# Nanobody side chains against phosphoribosylglycinamide formyltransferase

The target is phosphoribosylglycinamide formyltransferase from Actinomycetota.

Target sequence: MPHPIMFDDDDPYLIRVREIALALPEATEVVAHGRPTFRCGKMFANYGGGEKGTKVRHDQSILFIPDDSERQALEEDSRFFVPAYLGAYGWLGLLLDDATDWTEVAELLDASYRQIAPKRAIAELDTR

Starting nanobody, numbered sequentially along the chain: EVQLVESGGGLVQAGGSLRLSCVASGITVSKSALAWYRQPPGNERDWVATIVLRMINYADSVKGRFTVSRDNAKNTLYLQMNSLEPEDTATYYCWDIQNNIWGQGTLVTVSS

Structure prediction before any mutation:
């Protein structure tokens, strides 16, 4: 069965995530399993996800690949959660709300992108 | 107290250029998520560009013609507008996304 769509294009947090994520070199959006995914070939971010070990959905969240050195600190921060499925591959989610620090989101997306992007794309980002 | 003050608007002929400034206080421009919006006469505000860290994104209608930049020493955000068209006529605003603070706006009029 196809997945239901679990996002709204008018979601102000999704609009902001799109503005940031799609500013990265060669970044594209592909809707997969009812949710926006952001890719540079490989995925570096997803908008929305379920929490591991519960039935709770966080439709207004951003999933990303954390830096290993920061993982423990982020896991202890209540704004972050371990997502279903992608959590097994080391991904984390950040809950989005009116208090969201959008510079922090940009830092997390930058770091996640750099883990999967080709060297030429990273070099282009570094010239900015 | 966060304040944003836009300037540099004025009357320009089609094909011309203008640079808008947004001078900030109460925030550090280089560490802030900031945007440019514009409001054409009698219309709603439209997104123009967003800048945060190294990430800069533009509305399709201005891509290739408009450029966002910062001057950290002056704590100022710029919008360089080239190849201006009459449809670019609007009041231009800068916006501090985190604090939800807008400037007063600066009017740009592009004549044929």
């Amino acid at each position: 069965m196809p997945h239901p769509i679990m996002f709204d294009d008018d979601d102000p947090y999704l609009i902001r995530v799109r503005e940031i994520a799609l500013a990265l070199p060669e970044a594209t959006e592909v809707v997969a399993h009812g949710r926006p995914t952001f890719r540079c070939g490989k995925m570096f971010a997803n908008y929305g996800g379920g929490e591991k070990g519960t039935k709770v959905r966080h439709d207004q969240s951003i999933l990303f690949i954390p830096d290993d050195s920061e993982r423990q600190a982020l896991e202890e921060d209540s704004r972050f959660f371990v997502p279903a499925y992608l959590g097994a591959y080391g991904w984390l989610g950040l809950l989005l709300d009116d208090a969201t620090d959008w510079t922090e989101v940009a830092e997390l997306l930058d770091a996640s992108y750099r883990q999967i992007a080709p060297k030429r794309a990273i070099a282009e980002l570094d010239t900015r | 107290e966060v304040q944003l003050v836009e300037s540099g608007g004025g009357l320009v002929q089609a094909g011309g250029s203008l640079r808008l400034s947004c001078v900030a206080s109460g925030i550090t421009v280089s560490k802030s998520a900031l945007a440019w919006y514009r409001q054409p006469p009698g219309n709603e505000r439209d997104w123009v560009a967003t800048i945060v860290l190294r990430m800069i994104n533009y509305a399709d209608s201005v891509k290739g013609r408009f450029t966002v930049s910062r001057d950290n020493a002056k704590n100022t955000l710029y919008l360089q507008m080239n190849s201006l068209e009459p449809e670019d006529t609007a009041t231009y605003y800068c916006w501090d996304i985190q604090n939800n603070i807008w400037g007063q706006g600066t009017l740009v009029t592009v004549s044929s």

All structures and binding effects described here are computed predictions, and none has been measured.

## 1. Position 54

Changing the binder's arginine 54 to glycine is predicted to be severely damaging. This CDR2 arginine lies against the target's Leu125, Asp126 and Arg128 and hydrogen-bonds to the backbone of the last two. Glycine has no side chain to reach them, and no reliable pose emerges. Those contacts seem to outweigh any repulsion from the target's nearby Arg114.

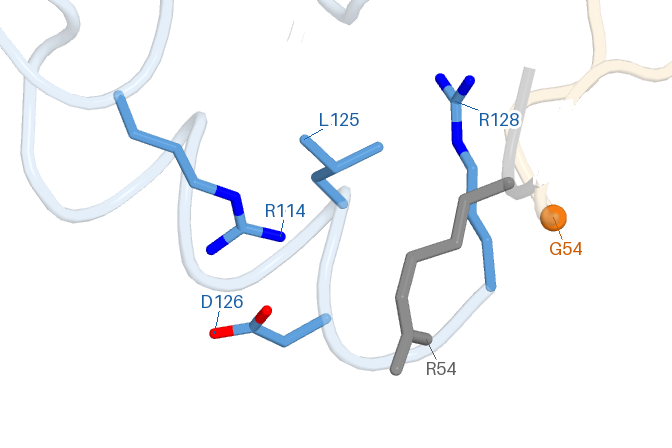
Arginine 54 to glycine near target Arg114, Leu125, Asp126 and Arg128, with the old side chain gray, the new orange and the target's residues blue. These views use one predicted model apiece and draw its polar contacts as dashes; some don't hold up in repeat predictions, and the text doesn't count them.

## 2. Position 97

Swapping isoleucine 97 to glutamine in the starting design is also predicted to be highly damaging. This CDR3 isoleucine rests on the target's Arg16 and Trp102, whereas the glutamine design cannot be placed with confidence. A polar amide is probably a poor substitute for hydrocarbon beside the indole ring.

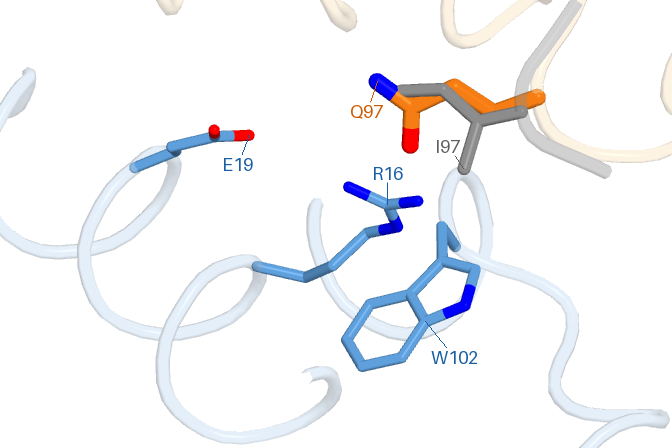
Isoleucine 97 to glutamine, with target Arg16, Glu19 and Trp102.

## 3. Positions 31, 33 and 98

Together, lysine 31 to arginine, alanine 33 to valine and glutamine 98 to asparagine are predicted to be advantageous, and this becomes the best design so far.

In CDR1, Arg31 keeps the main-chain hydrogen bond to the target's Thr103, while Val33 presses on target Trp102 and Thr103, which alanine only grazed. In CDR3, Gln98 bonded to the backbone of target Thr100 and Trp102. The shorter Asn98 keeps the Trp102 bond, trades the other for bonds to Asp101 and Thr103, and nestles against Asp101 and Trp102. The binder's Leu53 loses touch with Thr103. A closer fit here plausibly explains the gain, though this design cannot divide the credit among its swaps.

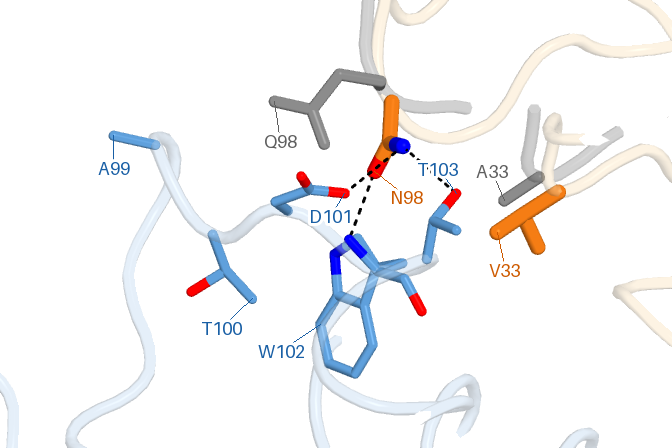
Glutamine 98 to asparagine and alanine 33 to valine, with target Thr100, Asp101, Trp102 and Thr103.

## 4. Positions 32, 55 and 97

The next design combines serine 32 to alanine, methionine 55 to isoleucine and isoleucine 97 to arginine, and is predicted to be very damaging. Ser32 hardly meets the target, but Met55 covers its Ile20, Ala23, Leu24 and Ala106. Branching at 55 could spoil that fit, and Arg97 would bring positive charge toward target Arg16. With no dependable pose, both remain guesses.

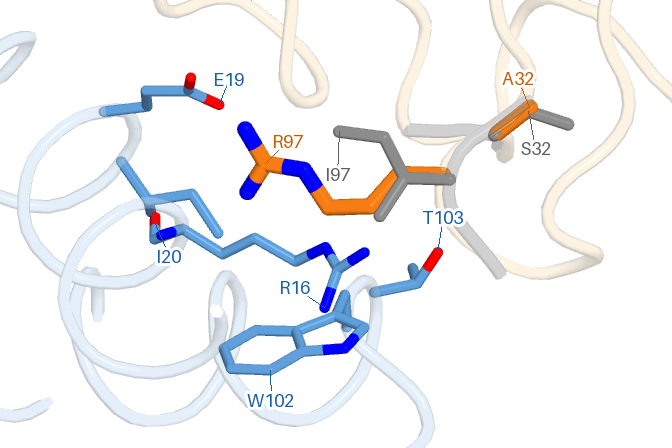
Isoleucine 97 to arginine and serine 32 to alanine, laid onto the earlier pose, with target Arg16, Trp102 and Thr103.

## 5. Position 98

Returning asparagine 98 to glutamine is predicted to be plainly damaging. Glutamine resumes its bonds to the backbone of target Thr100 and Trp102 and still touches Asp101, but gives up the hydrogen bonds to Asp101 and Thr103. Binder Val33 also loses target Thr103, and binder Trp95 loses target Arg16. This reversal supports a real contribution from Asn98, whose shorter reach appears to position the amide better.

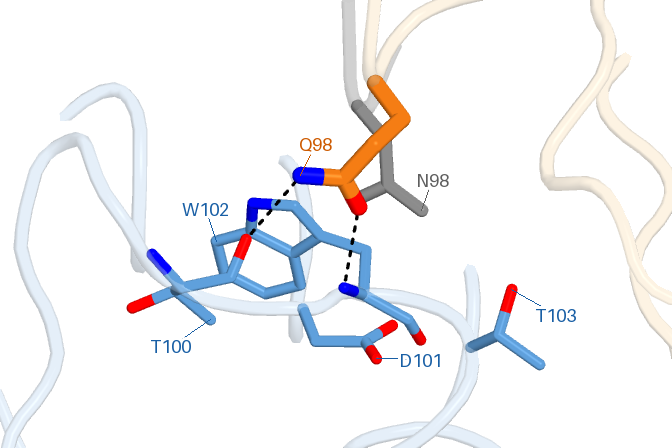
Asparagine 98 to glutamine, with target Thr100, Asp101, Trp102 and Thr103.

## 6. Position 52

Valine 52 to isoleucine, a conservative swap, is predicted to be severely damaging. The CDR2 valine sits against Ile20 and Ala106, on separate target helices. Isoleucine is just as hydrophobic, yet yields no convincing complex, suggesting there is no room for its extra carbon.

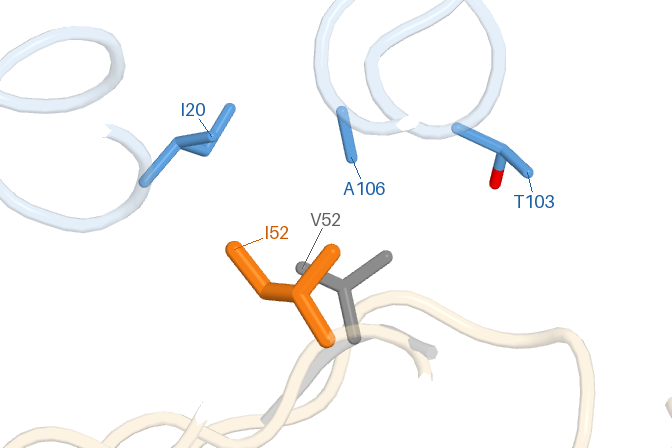
Valine 52 to isoleucine, with target Ile20, Thr103 and Ala106.

## 7. Positions 54, 57 and 98

Making arginine 54 to tryptophan, asparagine 57 to valine and asparagine 98 to glutamine at once is predicted to be heavily damaging. Asn57 touches the target's Ala23 and hydrogen-bonds to the backbone of Glu19, which a valine side chain cannot do. Tryptophan is unlikely to reproduce arginine's bonds, and Gln98 was already unfavorable alone. The pose is too uncertain to show which loss matters most.

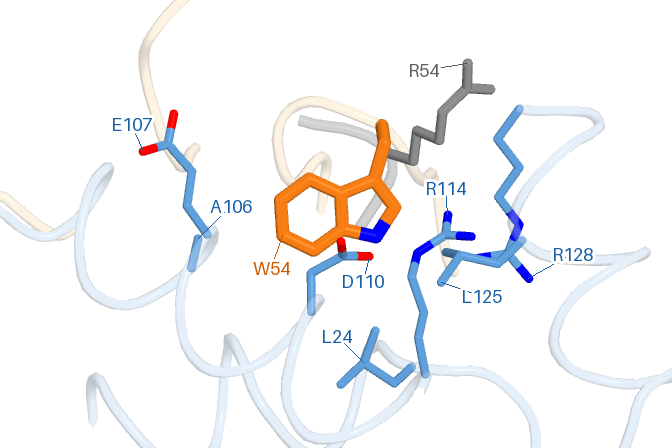
Arginine 54 to tryptophan, with target Arg114, Leu125 and Arg128.

## 8. Position 55

The prediction for methionine 55 to leucine is strongly damaging. Methionine's flexible, unbranched chain spreads across target Ile20, Ala23, Leu24 and Ala106, while the leucine design finds no trustworthy placement. Hydrophobicity alone seems insufficient, and the patch probably needs methionine's reach and shape.

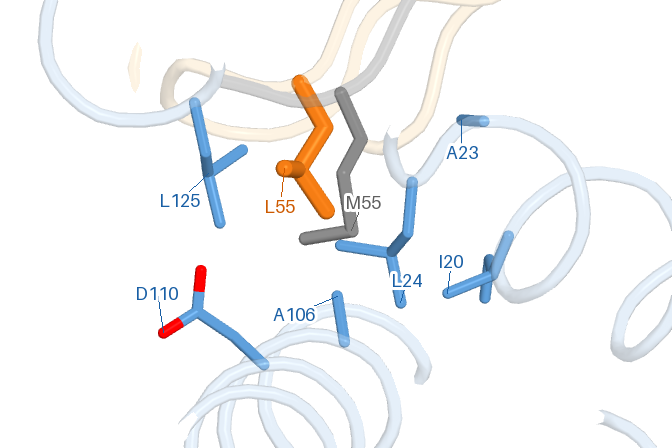
Methionine 55 to leucine, with target Ile20, Ala23, Leu24 and Ala106.

## 9. Position 97

Isoleucine 97 to methionine is predicted to be advantageous, and joins the swaps at 31, 33 and 98 in the best design so far. Methionine keeps the contacts with target Arg16 and Trp102 and extends to Glu19 and Ile20. Elsewhere, binder Val33 now meets target Ile20, and binder Asn57 meets target Leu22. A longer nonpolar chain apparently fills this space more completely, without the polar tip that glutamine brought.

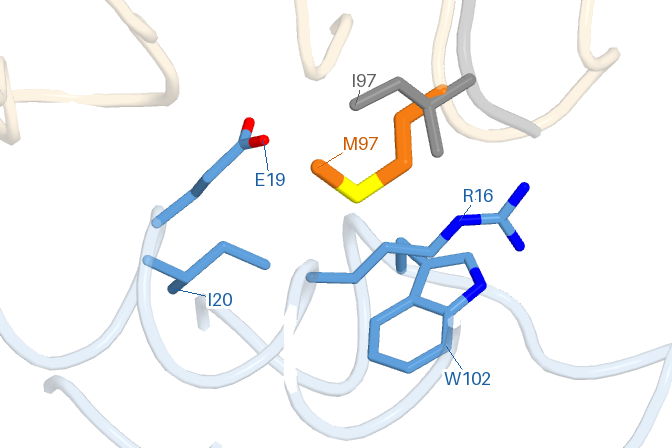
Isoleucine 97 to methionine, with target Arg16, Glu19, Ile20 and Trp102.

## 10. Positions 50, 53 and 54

Threonine 50 to asparagine, leucine 53 to valine and arginine 54 to glutamine are jointly predicted to be very damaging. Thr50 touches and hydrogen-bonds to target Glu19, Leu53 leans on target Ala106 and Glu107, and Arg54 holds the target's C-terminal end. The swaps keep broadly similar polarity but alter reach, which may be why no credible pose survives.

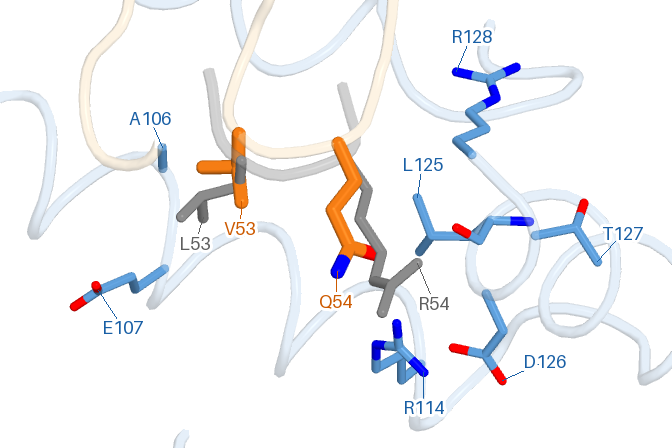
Arginine 54 to glutamine and leucine 53 to valine, with target Ala106, Glu107, Asp126 and Arg128.

## 11. Position 54

On its own, arginine 54 to valine is predicted to be severely damaging. Valine touches target Arg128 and bonds to it through its own main chain, but the contacts with Leu125 and Asp126 disappear. Binder Met55 also slips off target Ile20. Removing the like charge near target Arg114 evidently does not repay the loss of a long hydrogen-bond donor.

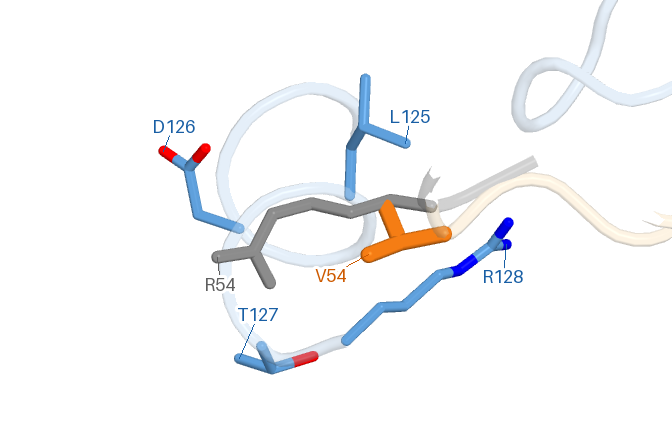
Arginine 54 to valine, with target Leu125, Asp126 and Arg128.

## 12. Positions 53, 54 and 55

A design with leucine 53 to isoleucine, arginine 54 to lysine and methionine 55 to serine is predicted to be highly damaging. Ile53 only brushes target Ala106 and Glu107. Lys54 scarcely reaches target Leu125, Asp126 and Arg128, hinting that charge cannot stand in for the guanidinium group. Ser55 hydrogen-bonds to target Arg128 and the Ala23 backbone, but leaves Ile20, Leu24 and Ala106.

Binder Val52 shifts from target Ala106 to Ala23, and binder Val33 loses target Ile20 and Trp102. The new polar bonds seem a poor exchange for so much packing.

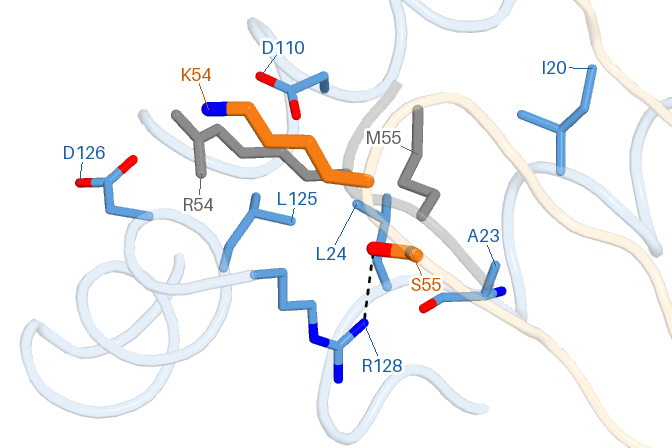
Methionine 55 to serine and arginine 54 to lysine, with target Ile20, Ala23, Leu24, Asp126 and Arg128.

## 13. Positions 50, 54 and 56

Combining threonine 50 to aspartate, arginine 54 to tyrosine and isoleucine 56 to glutamate is predicted to be strongly damaging. Ile56 only skims target Ala23 and Arg128, so it has little contact to lose. Asp50, however, would put a negative charge beside target Glu19, and Tyr54 removes the guanidinium. Either could explain why the pose is unresolved.

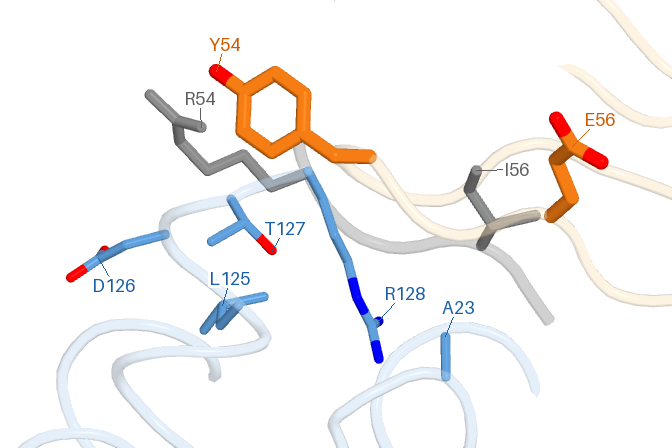
Arginine 54 to tyrosine and isoleucine 56 to glutamate, with target Ala23, Asp126 and Arg128.

## 14. Position 97

Methionine 97 to arginine is predicted to be severely damaging. Methionine's contacts with target Arg16, Glu19, Ile20 and Trp102 give way to no dependable pose. Although Glu19 might offer a salt bridge, burying a charge beside Ile20 and Trp102, close to Arg16, is probably too costly. Glutamine's result fits the same preference for nonpolar side chains.

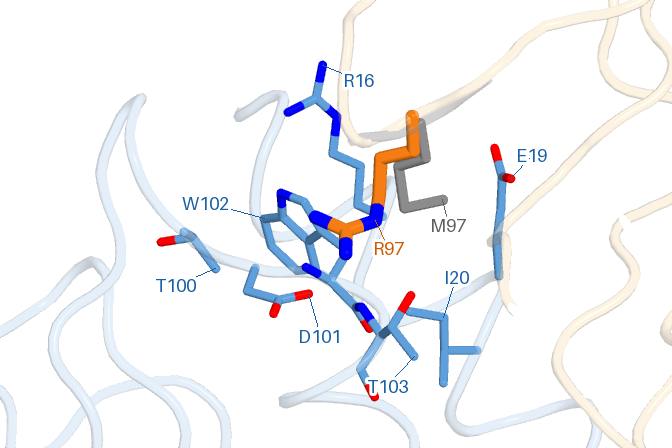
Methionine 97 to arginine, laid onto the earlier pose, with target Arg16, Glu19, Ile20 and Trp102.

## 15. Positions 50, 97 and 98

Threonine 50 to asparagine, methionine 97 to isoleucine and asparagine 98 to leucine give a very damaging prediction, and the complex is left uncertain. Isoleucine supported a pose earlier, so it is unlikely to be the whole cause. Leucine resembles asparagine in shape but cannot make its side-chain hydrogen bonds around target Asp101 and Thr103, while Asn50 may disturb the bond to target Glu19.

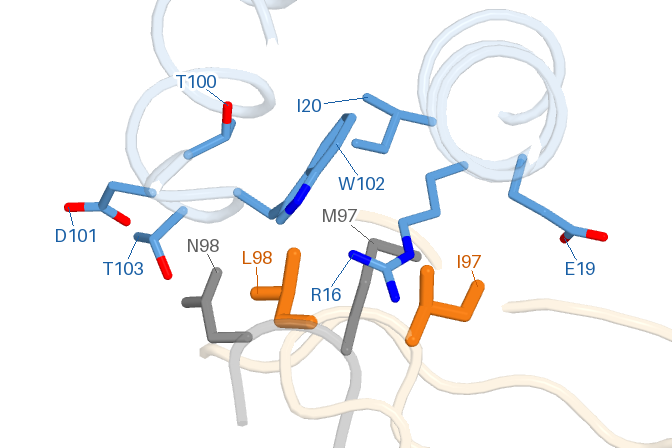
Asparagine 98 to leucine and methionine 97 to isoleucine, with target Ile20, Asp101, Trp102 and Thr103.

## 16. Positions 31, 32 and 53

Swapping arginine 31 to phenylalanine, serine 32 to arginine and leucine 53 to isoleucine is predicted to be heavily damaging. Arg31 bonds to target Thr103 through its main chain, which phenylalanine could also do, and Ser32 barely reaches that residue. Added bulk or an altered fit on target Ala106 and Glu107 may matter, but without a reliable pose the contacts do not settle it.

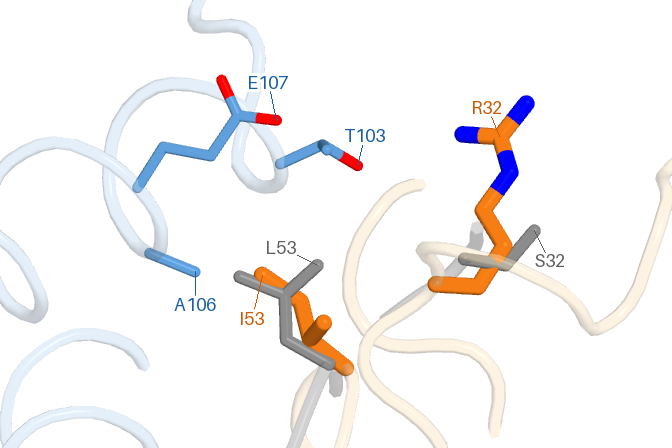
Leucine 53 to isoleucine and serine 32 to arginine, with target Thr103, Ala106 and Glu107.

## 17. Positions 55, 97 and 100

With methionine 55 to arginine, methionine 97 to arginine and asparagine 100 to lysine, the effect is predicted to be severely damaging. Both methionines give up largely nonpolar seats to charged groups, and Lys100 adds positive charge where asparagine grazed target Arg16. No convincing complex forms. Arg97 did that alone, so little can be inferred about the other swaps.

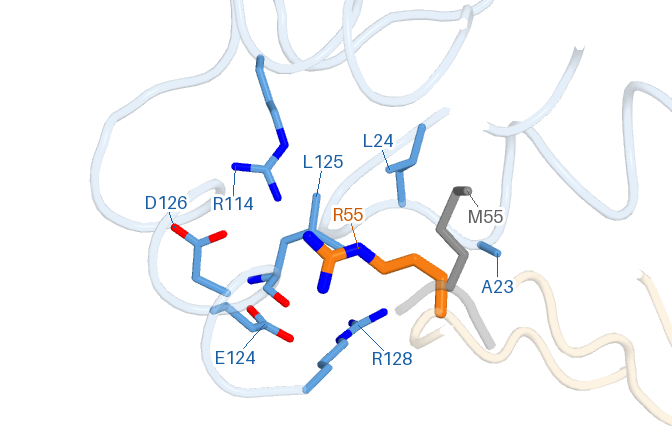
Methionine 55 to arginine, laid onto the earlier pose, with target Ala23, Leu24, Arg114 and Leu125.

## 18. Positions 32, 54 and 56

Serine 32 to proline, arginine 54 to asparagine and isoleucine 56 to phenylalanine are together predicted to be highly damaging. Pro32 makes no lasting contact. Asn54 and Phe56 both lie on target Arg128, but Arg54's hydrogen bonds are gone.

Binder Met55 gains target Leu125, while binder Asn57 and Met97 form backbone-mediated bonds with target Leu22 and Arg16, respectively. Against that, binder Arg31, Val33 and Trp47 lose target Thr103, Ile20 and Glu19, respectively. The nanobody seems to settle differently, at a net cost.

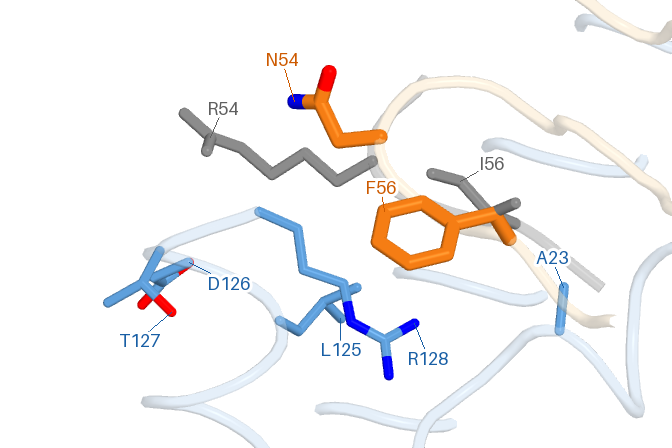
Arginine 54 to asparagine and isoleucine 56 to phenylalanine, with target Ala23, Leu125, Asp126 and Arg128.

## 19. Positions 33, 53 and 100

Valine 33 to isoleucine, leucine 53 to valine and asparagine 100 to histidine are predicted to be strongly damaging, with no well-defined pose. Ile33 may crowd target Ile20 and Trp102, and Val53 may fall short of target Ala106 and Glu107. Asn100 had only a marginal contact with target Arg16, but none of these swaps is isolated.

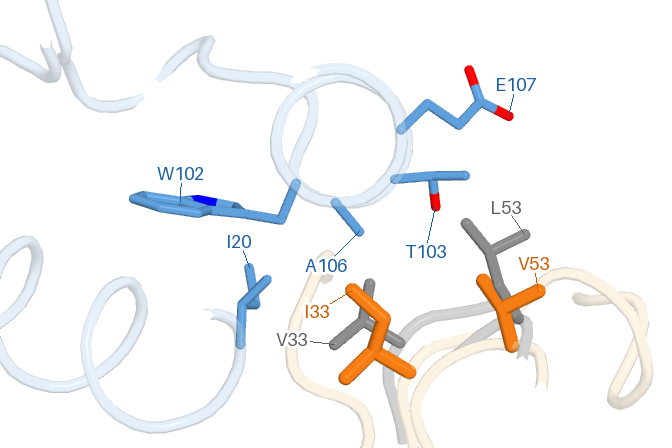
Valine 33 to isoleucine and leucine 53 to valine, with target Ile20, Trp102, Ala106 and Glu107.

## What the predictions favor

The best overall is design 9, carrying lysine 31 to arginine, alanine 33 to valine, isoleucine 97 to methionine and glutamine 98 to asparagine. Its interface is confidently modelled, and it is predicted to be greatly advantageous compared with the start.

Final sequence: EVQLVESGGGLVQAGGSLRLSCVASGITVSRSVLAWYRQPPGNERDWVATIVLRMINYADSVKGRFTVSRDNAKNTLYLQMNSLEPEDTATYYCWDMNNNIWGQGTLVTVSS

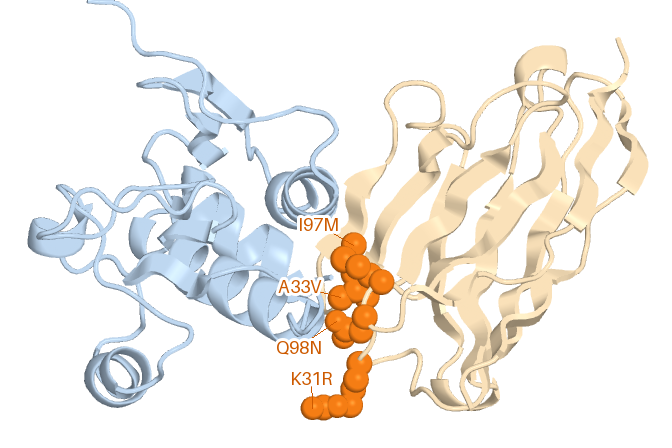
The final complex, with the target pale blue, the binder pale orange and side chains that differ from the start as orange spheres.

The predictions favor closely fitted nonpolar side chains over the target's Ile20, Ala23, Leu24, Trp102 and Ala106. On the binder, that means valine at 52 and methionine at 55 and 97. Val33 and Leu53 extend this packing, though neither was varied alone.

Around them, polar groups need the proper reach. Binder Arg54 bonds to the backbone of the target's C-terminal end, and Asn98 fits the Asp101 to Thr103 stretch. Binder Tyr37, Thr50 and Asn57 hydrogen-bond to target Glu19, binder Trp47 rests against it, and binder Trp95 lies on target Arg16.

The predictions argue against replacing Arg54, enlarging Val52, putting leucine at 55, lengthening Asn98 to glutamine, or placing polar or charged groups at 97. On this target, even a chemically similar side chain can be expected to weaken binding if its length or branching does not fit.